A proline, set between a leucine and a glutamate in a loop, is the most distinctive residue of this site, where nonpolar rings lie among glycines and basic side chains. The target is the bacterial UPF0235 protein DDZ13_12195, or possibly one domain of it, and the binder is a 70-residue minibinder.

Target sequence: MHCELSVKVVPGASQEGVAGWLGNALKVKVSALPEKGKANAAVCALLAARLGLPKGSVEVLRGHGSPRKQLRIEGLDERELQARLALKFD

Starting binder: GNVTLKLREYDGMLWIIATFNGRKVFIPYYELQSAKEFSEEFINDQKDEFPEEDLMKILKAALKFFRKLQ

The predicted pose of the binder on its target:
Amino acid sequence: MHCELSVKVVPGASQEGVAGWLGNALKVKVSALPEKGKANAAVCALLAARLGLPKGSVEVLRGHGSPRKQLRIEGLDERELQARLALKFD
Amino acid sequence: GNVTLKLREYDGMLWIIATFNGRKVFIPYYELQSAKEFSEEFINDQKDEFPEEDLMKILKAALKFFRKLQ
Repeated sequence: MHCELSVKVVPGASQEGVAGWLGNALKVKVSALPEKGKANAAVCALLAARLGLPKGSVEVLRGHGSPRKQLRIEGLDERELQARLALKFD
Repeated sequence: GNVTLKLREYDGMLWIIATFNGRKVFIPYYELQSAKEFSEEFINDQKDEFPEEDLMKILKAALKFFRKLQ
């Protein structure tokens, strides 16, 4: 099973993390620069870890060079995705 | 501090790199075509990194830079 997730990426941030929602897009802050797929790799790794998924479970479908990206998430359906995103961690 | 602006291409997309007080902010060039909507998102995205006054200076400079390139 899989689902898709819209994200808004803020590159060059001092602290990384999920930073809430911007409309239907999850705002994600990464320290990586927006070059040569570095921001994309950082976003995918951050979200896989945040969702408790294996490395490589998250990939960019569209928007590789854009701050607005569509991601594919392998191993979750939409309901499970939303449940895991709603969890808070200390 | 002054806002310094550069235009750079990353992975086929144009970015304005704004430097202010030794810190860099990355602005997607083509989003400035919708300046009002972009301005609101930009402030919200950056407000925990920079004071709003500084963000307004950066935004004003970036919009001026964008308009000169039109």

All structures and binding effects here are model predictions, and experiments might show something different. Each variant mutates the parent sequence, meaning the best binder design so far.

## Variant 1: W15F

W15F, in the binder's second strand, comes out behind in the prediction. The ring shrinks and loses its NH, but neither design settles reliably on the target, so no contacts explain the difference.

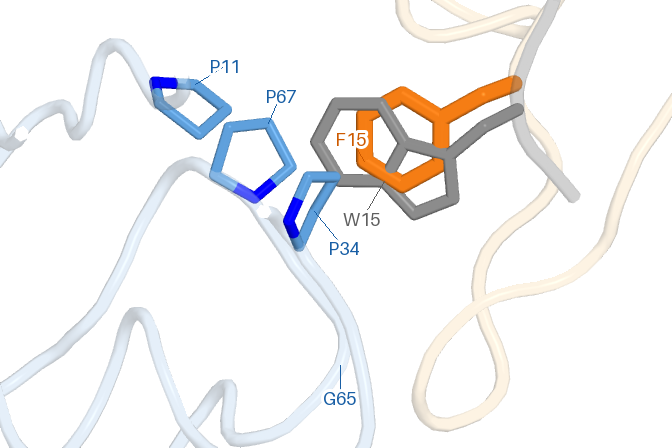
W15F is shown with target P11, P34, G65 and P67, the old side chain in gray, the new one in orange and target residues in blue. Dashes in these pictures mark polar contacts in a single prediction; the text goes by what most predictions agree on, which may be fewer bonds.

## Variant 2: E41Y and E49Y

Making E41Y and E49Y in the second helix also leaves the design behind. Two negative charges give way to aromatic rings, and with the docking still uncertain, neither mutation can be singled out.

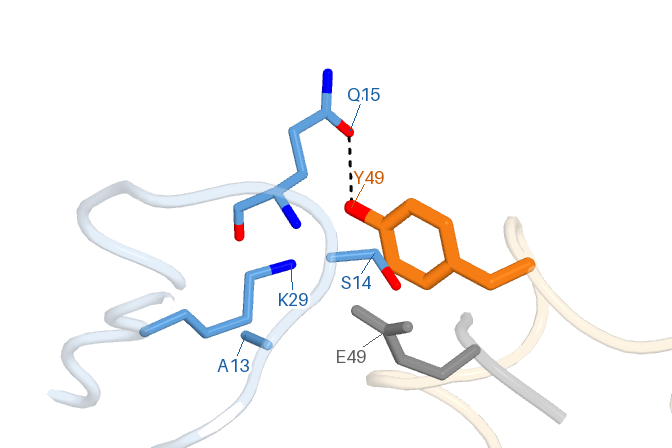
E49Y is shown with target A13, S14, Q15 and K29.

## Variant 3: K68S

With K68S in the third helix, the prediction is about level, and the starting design remains the parent sequence. Removing this positive charge leaves the binder's placement unresolved.

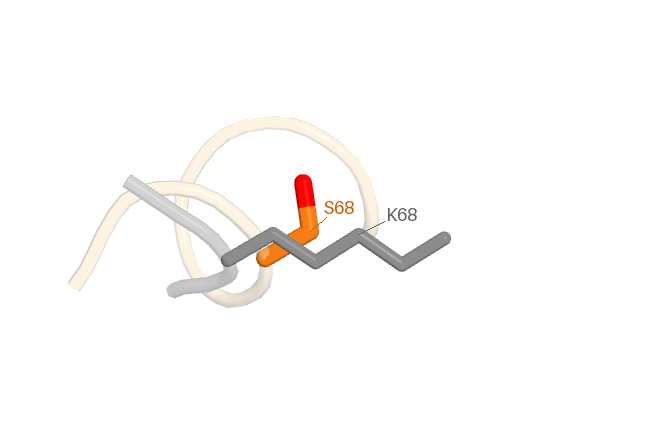
K68S is shown with no target residue near enough to draw.

## Variant 4: M13G

M13G, in the second strand, comes out far ahead in the prediction and becomes the parent sequence. The binder now has a well-defined position, although its G13 only grazes target G65. So light a contact hardly explains the gain. Glycine may leave room for the target loop, or allow a backbone shape that seats neighboring binder residues better.

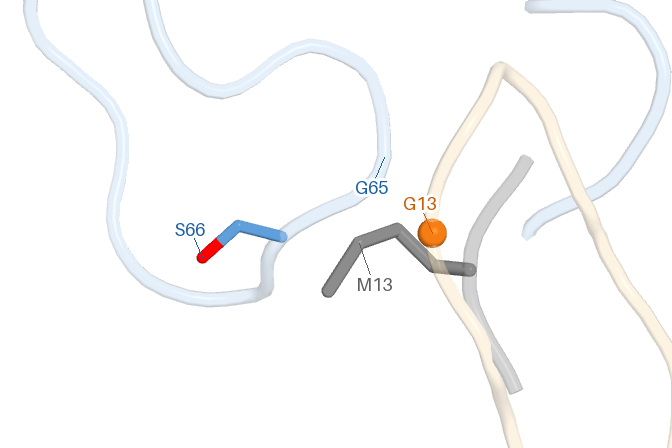
M13G is shown with target G65 and S66.

## Variant 5: F26E and D48N

Together, F26E in the third strand and D48N in the second helix fall far behind. In the parent sequence, F26 rests against target L33 and P34, while D48 just reaches target K29. The variant has no dependable docking. A carboxylate facing a nonpolar patch seems the likelier cause, but the mutations are not tested separately.

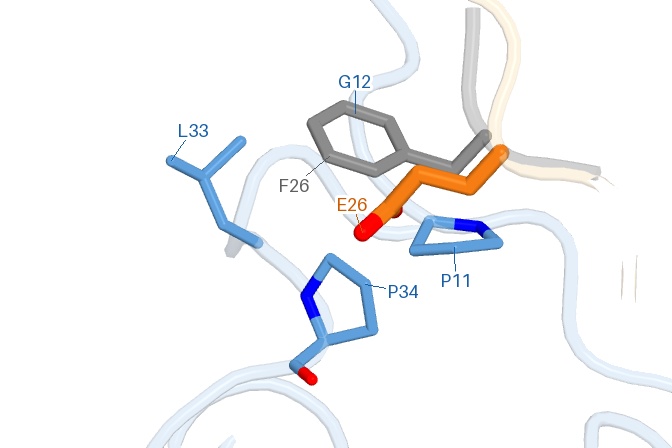
F26E, laid onto the earlier design's pose, is shown with target P11, G12, L33 and P34.

## Variant 6: E31K and E41R

The charge reversals E31K and E41R, in the first and second helices, come out far behind in the prediction. Binder E31 forms a salt bridge with target R68, and binder E41 pairs with target K8 and R68 while leaning on L22. After the swap, the placement is uncertain, plausibly because positive side chains now face a positive surface.

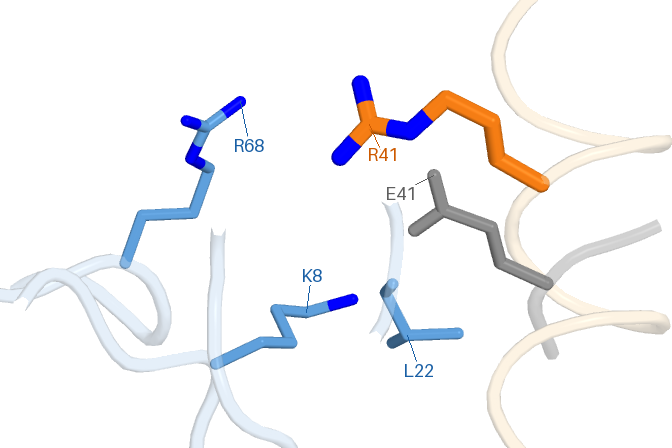
E41R is shown with target K8, L22 and R68.

## Variant 7: D11G

D11G, in a binder loop, puts the design far behind. The aspartate lies against target K36, hydrogen-bonds to the backbone of target G37, and shares a main-chain hydrogen bond with target G65. Glycine could in principle keep that last bond, yet the defined docking disappears, suggesting that the side chain helps anchor or shape the loop.

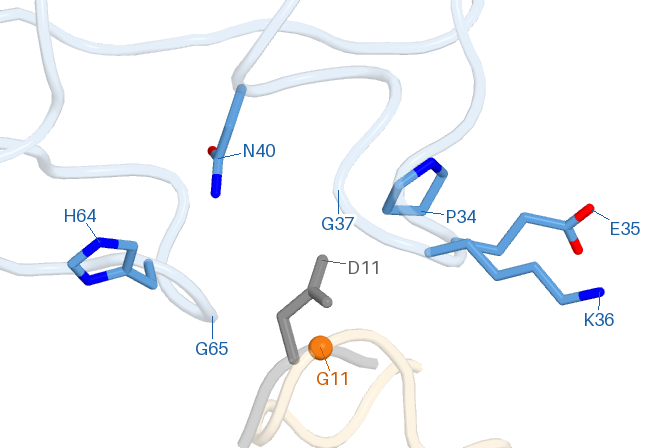
D11G is shown with target residues including K36, G37, H64 and G65.

## Variant 8: W15S

The prediction places W15S far behind the parent sequence. Binder W15 contacts three target prolines, P11, P34 and P67, and hydrogen-bonds to the backbone of target G65. With serine, no clear complex emerges. Tryptophan probably suits this spot by combining a broad aromatic face with an NH donor, which would also fit the earlier setback with phenylalanine.

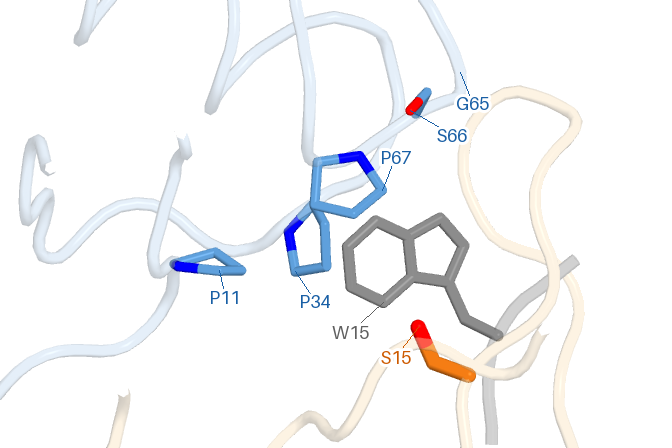
W15S is shown with target P11, P34, G65, S66 and P67.

## Variant 9: E31D and N44S

E31D, paired with N44S in the second helix, comes out ahead, and both mutations are carried forward. Binder D31 keeps the salt bridge to target R68, and S44 brushes target K27 just as the asparagine does. These unchanged contacts do not explain the gain or show which mutation supplies it.

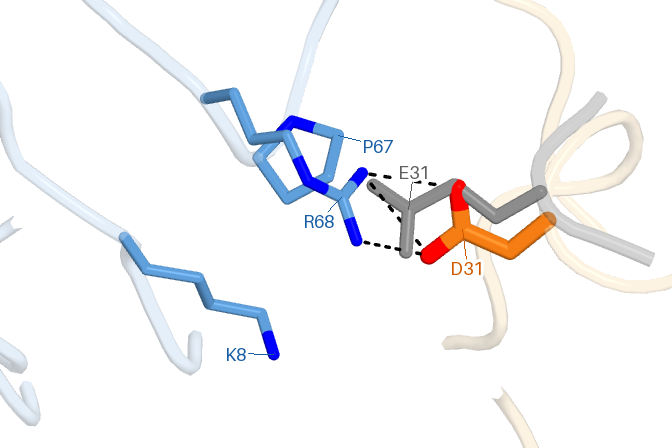
E31D is shown with target K8, P67 and R68.

## Variant 10: E41Y and E49R

Combining E41Y with E49R leaves the variant behind the new parent sequence. Binder Y41 still touches target L22 but gives up the salt bridges to K8 and R68. Binder E49 sits against target A13 and S14, hydrogen-bonding to the serine's backbone and side chain, whereas R49 only skims target G12 and S14. A salt bridge from binder D48 to target K29 also goes. Any of these polar losses could contribute.

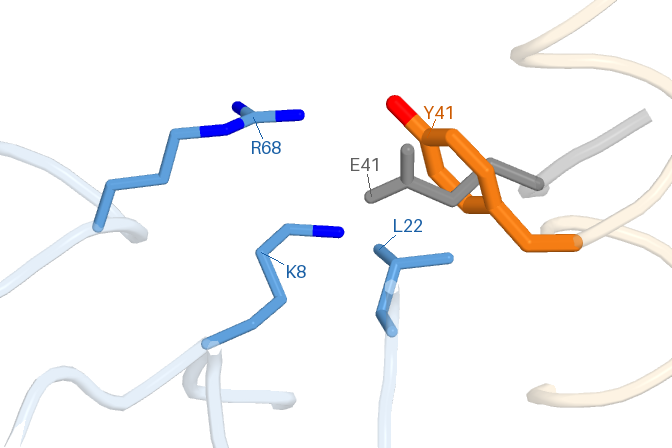
E41Y is shown with target K8, L22 and R68.

## Variant 11: Y10D and D45I

Y10D in the first strand and D45I in the second helix land far behind in the prediction. Binder Y10 covers target P34 and E35. Binder D45 bridges target K8 and K27, touches V10 and has a backbone hydrogen bond with K29. The variant cannot be placed reliably, perhaps through losing the ring, the charge pairing or both.

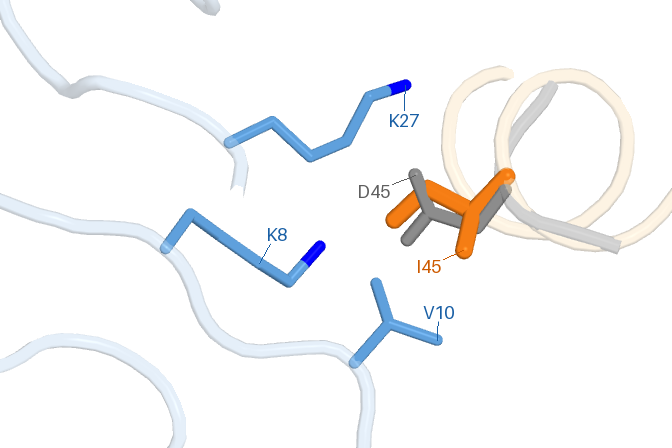
D45I, laid onto the earlier design's pose, is shown with target K8, V10 and K27.

## Variant 12: G13M and E37A

Restoring methionine with G13M, alongside E37A in the second helix, comes out behind. Binder position 37 has no persistent target contact either way. The complex holds this time, with M13 against target G65 and S66, but binder D11 loses its main-chain bond to G65. This fits the idea that bulk at 13 hinders close backbone approach, though E37A may contribute.

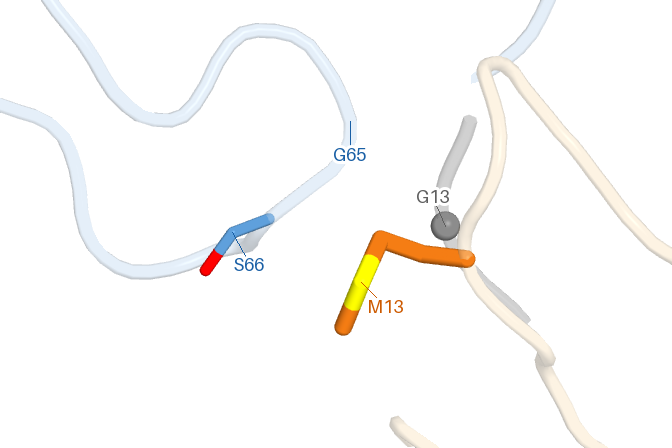
G13M is shown with target G65 and S66.

## Variant 13: D11T

On its own, D11T drops far behind in the prediction. The aspartate's contacts with target K36, G37 and G65 give way to an uncertain docking, as with glycine. A small polar side chain is apparently insufficient, so aspartate's charge or shape probably matters.

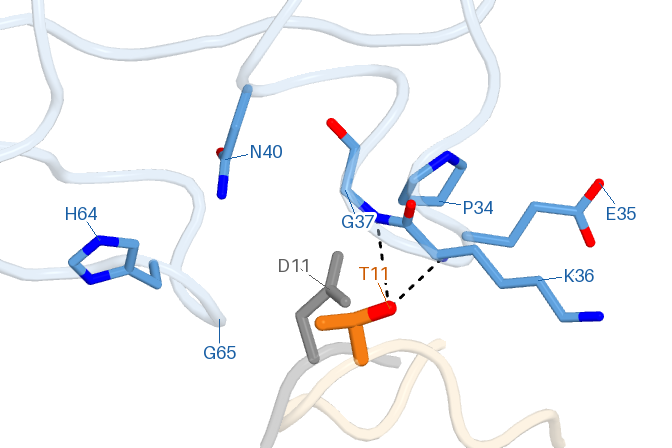
D11T is shown with target residues including K36, G37, N40 and G65.

## Variant 14: D11Y and E49T

The variant carrying D11Y and E49T comes out far behind. It stays docked, with binder Y11 against target K36, G37 and H64, but the hydrogen bonds to G37 and G65 are gone. Binder T49 keeps both bonds to target S14 while losing A13, and binder D45 gains packing against target K27. The other results at position 11 make D11Y the likelier cause, without clearing E49T.

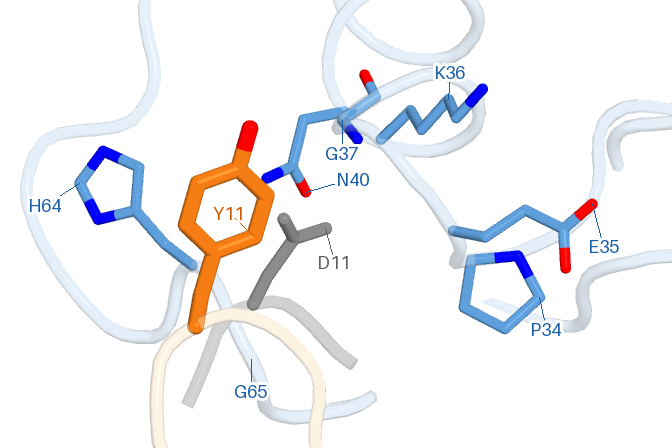
D11Y is shown with target residues including K36, G37, H64 and G65.

## Variant 15: Y30E

Y30E, in the first helix, finishes about even with the parent sequence and is not kept. Neither side chain holds a lasting contact with the target, which may explain the tolerance. Binder D11 gains a hydrogen bond to the backbone of target K36, with no evident benefit.

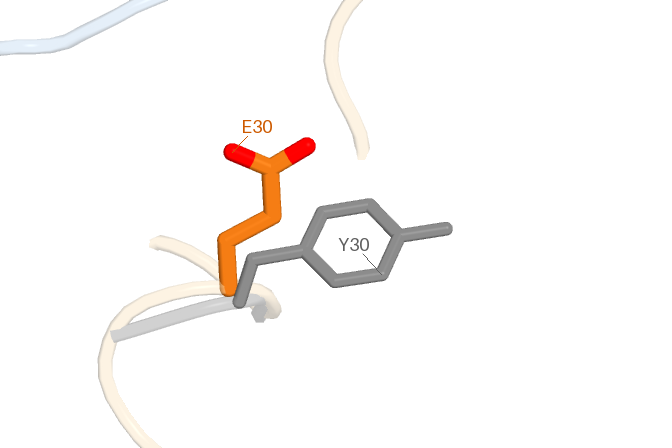
Y30E is shown with no target residue close enough to include.

## Variant 16: F26P

F26P comes out far ahead in the prediction and is kept. Binder P26 retains the contacts with target L33 and P34 and adds P11. Elsewhere, binder D11 now meets target H64 and binder K24 meets target L33, although binder D48 loses its salt bridge to target K29. Proline often disrupts strands, but here its compact nonpolar ring may let the surfaces fit more closely.

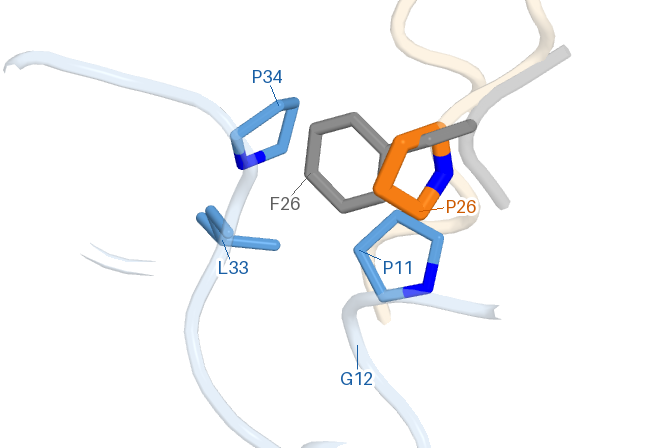
F26P is shown with target P11, G12, L33 and P34.

## What the target wants

The best design carries M13G, F26P, E31D and N44S. It comes out far ahead of the start, with a confidently predicted interface.

Final binder: GNVTLKLREYDGGLWIIATFNGRKVPIPYYDLQSAKEFSEEFISDQKDEFPEEDLMKILKAALKFFRKLQ

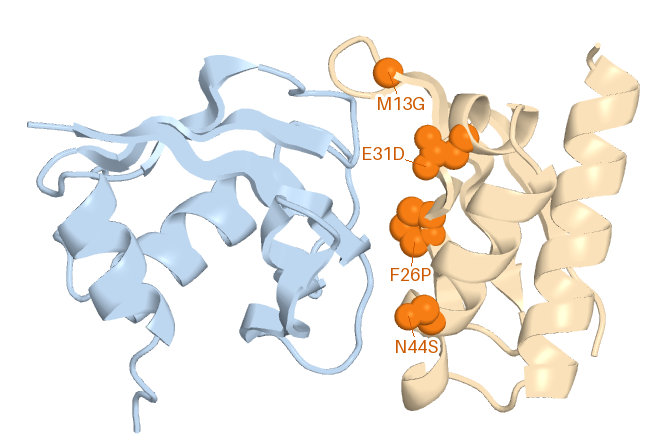
The final complex is shown with the target in pale blue, the binder in pale orange and side chains that differ from the start as orange spheres.

The predictions favor rings against the target's prolines: binder W15 on P11, P34 and P67, binder P26 on P11, L33 and P34, and binder Y10 on P34. Binder P28, never varied, also meets target P67. Beside these, they favor aspartate at binder position 11 to hydrogen-bond with the target backbone, and glycine at 13, probably to leave room near target G65.

They also favor acidic side chains at binder positions 31, 41 and 45, facing target K8, K27 and R68, and glutamate at 49 for target S14, although this evidence comes from paired mutations. The changes to avoid, by these predictions, are replacing binder D11, shrinking W15, restoring bulk at 13 and, less certainly, putting charge at 26 or removing or reversing the acids that face the target's basic patch.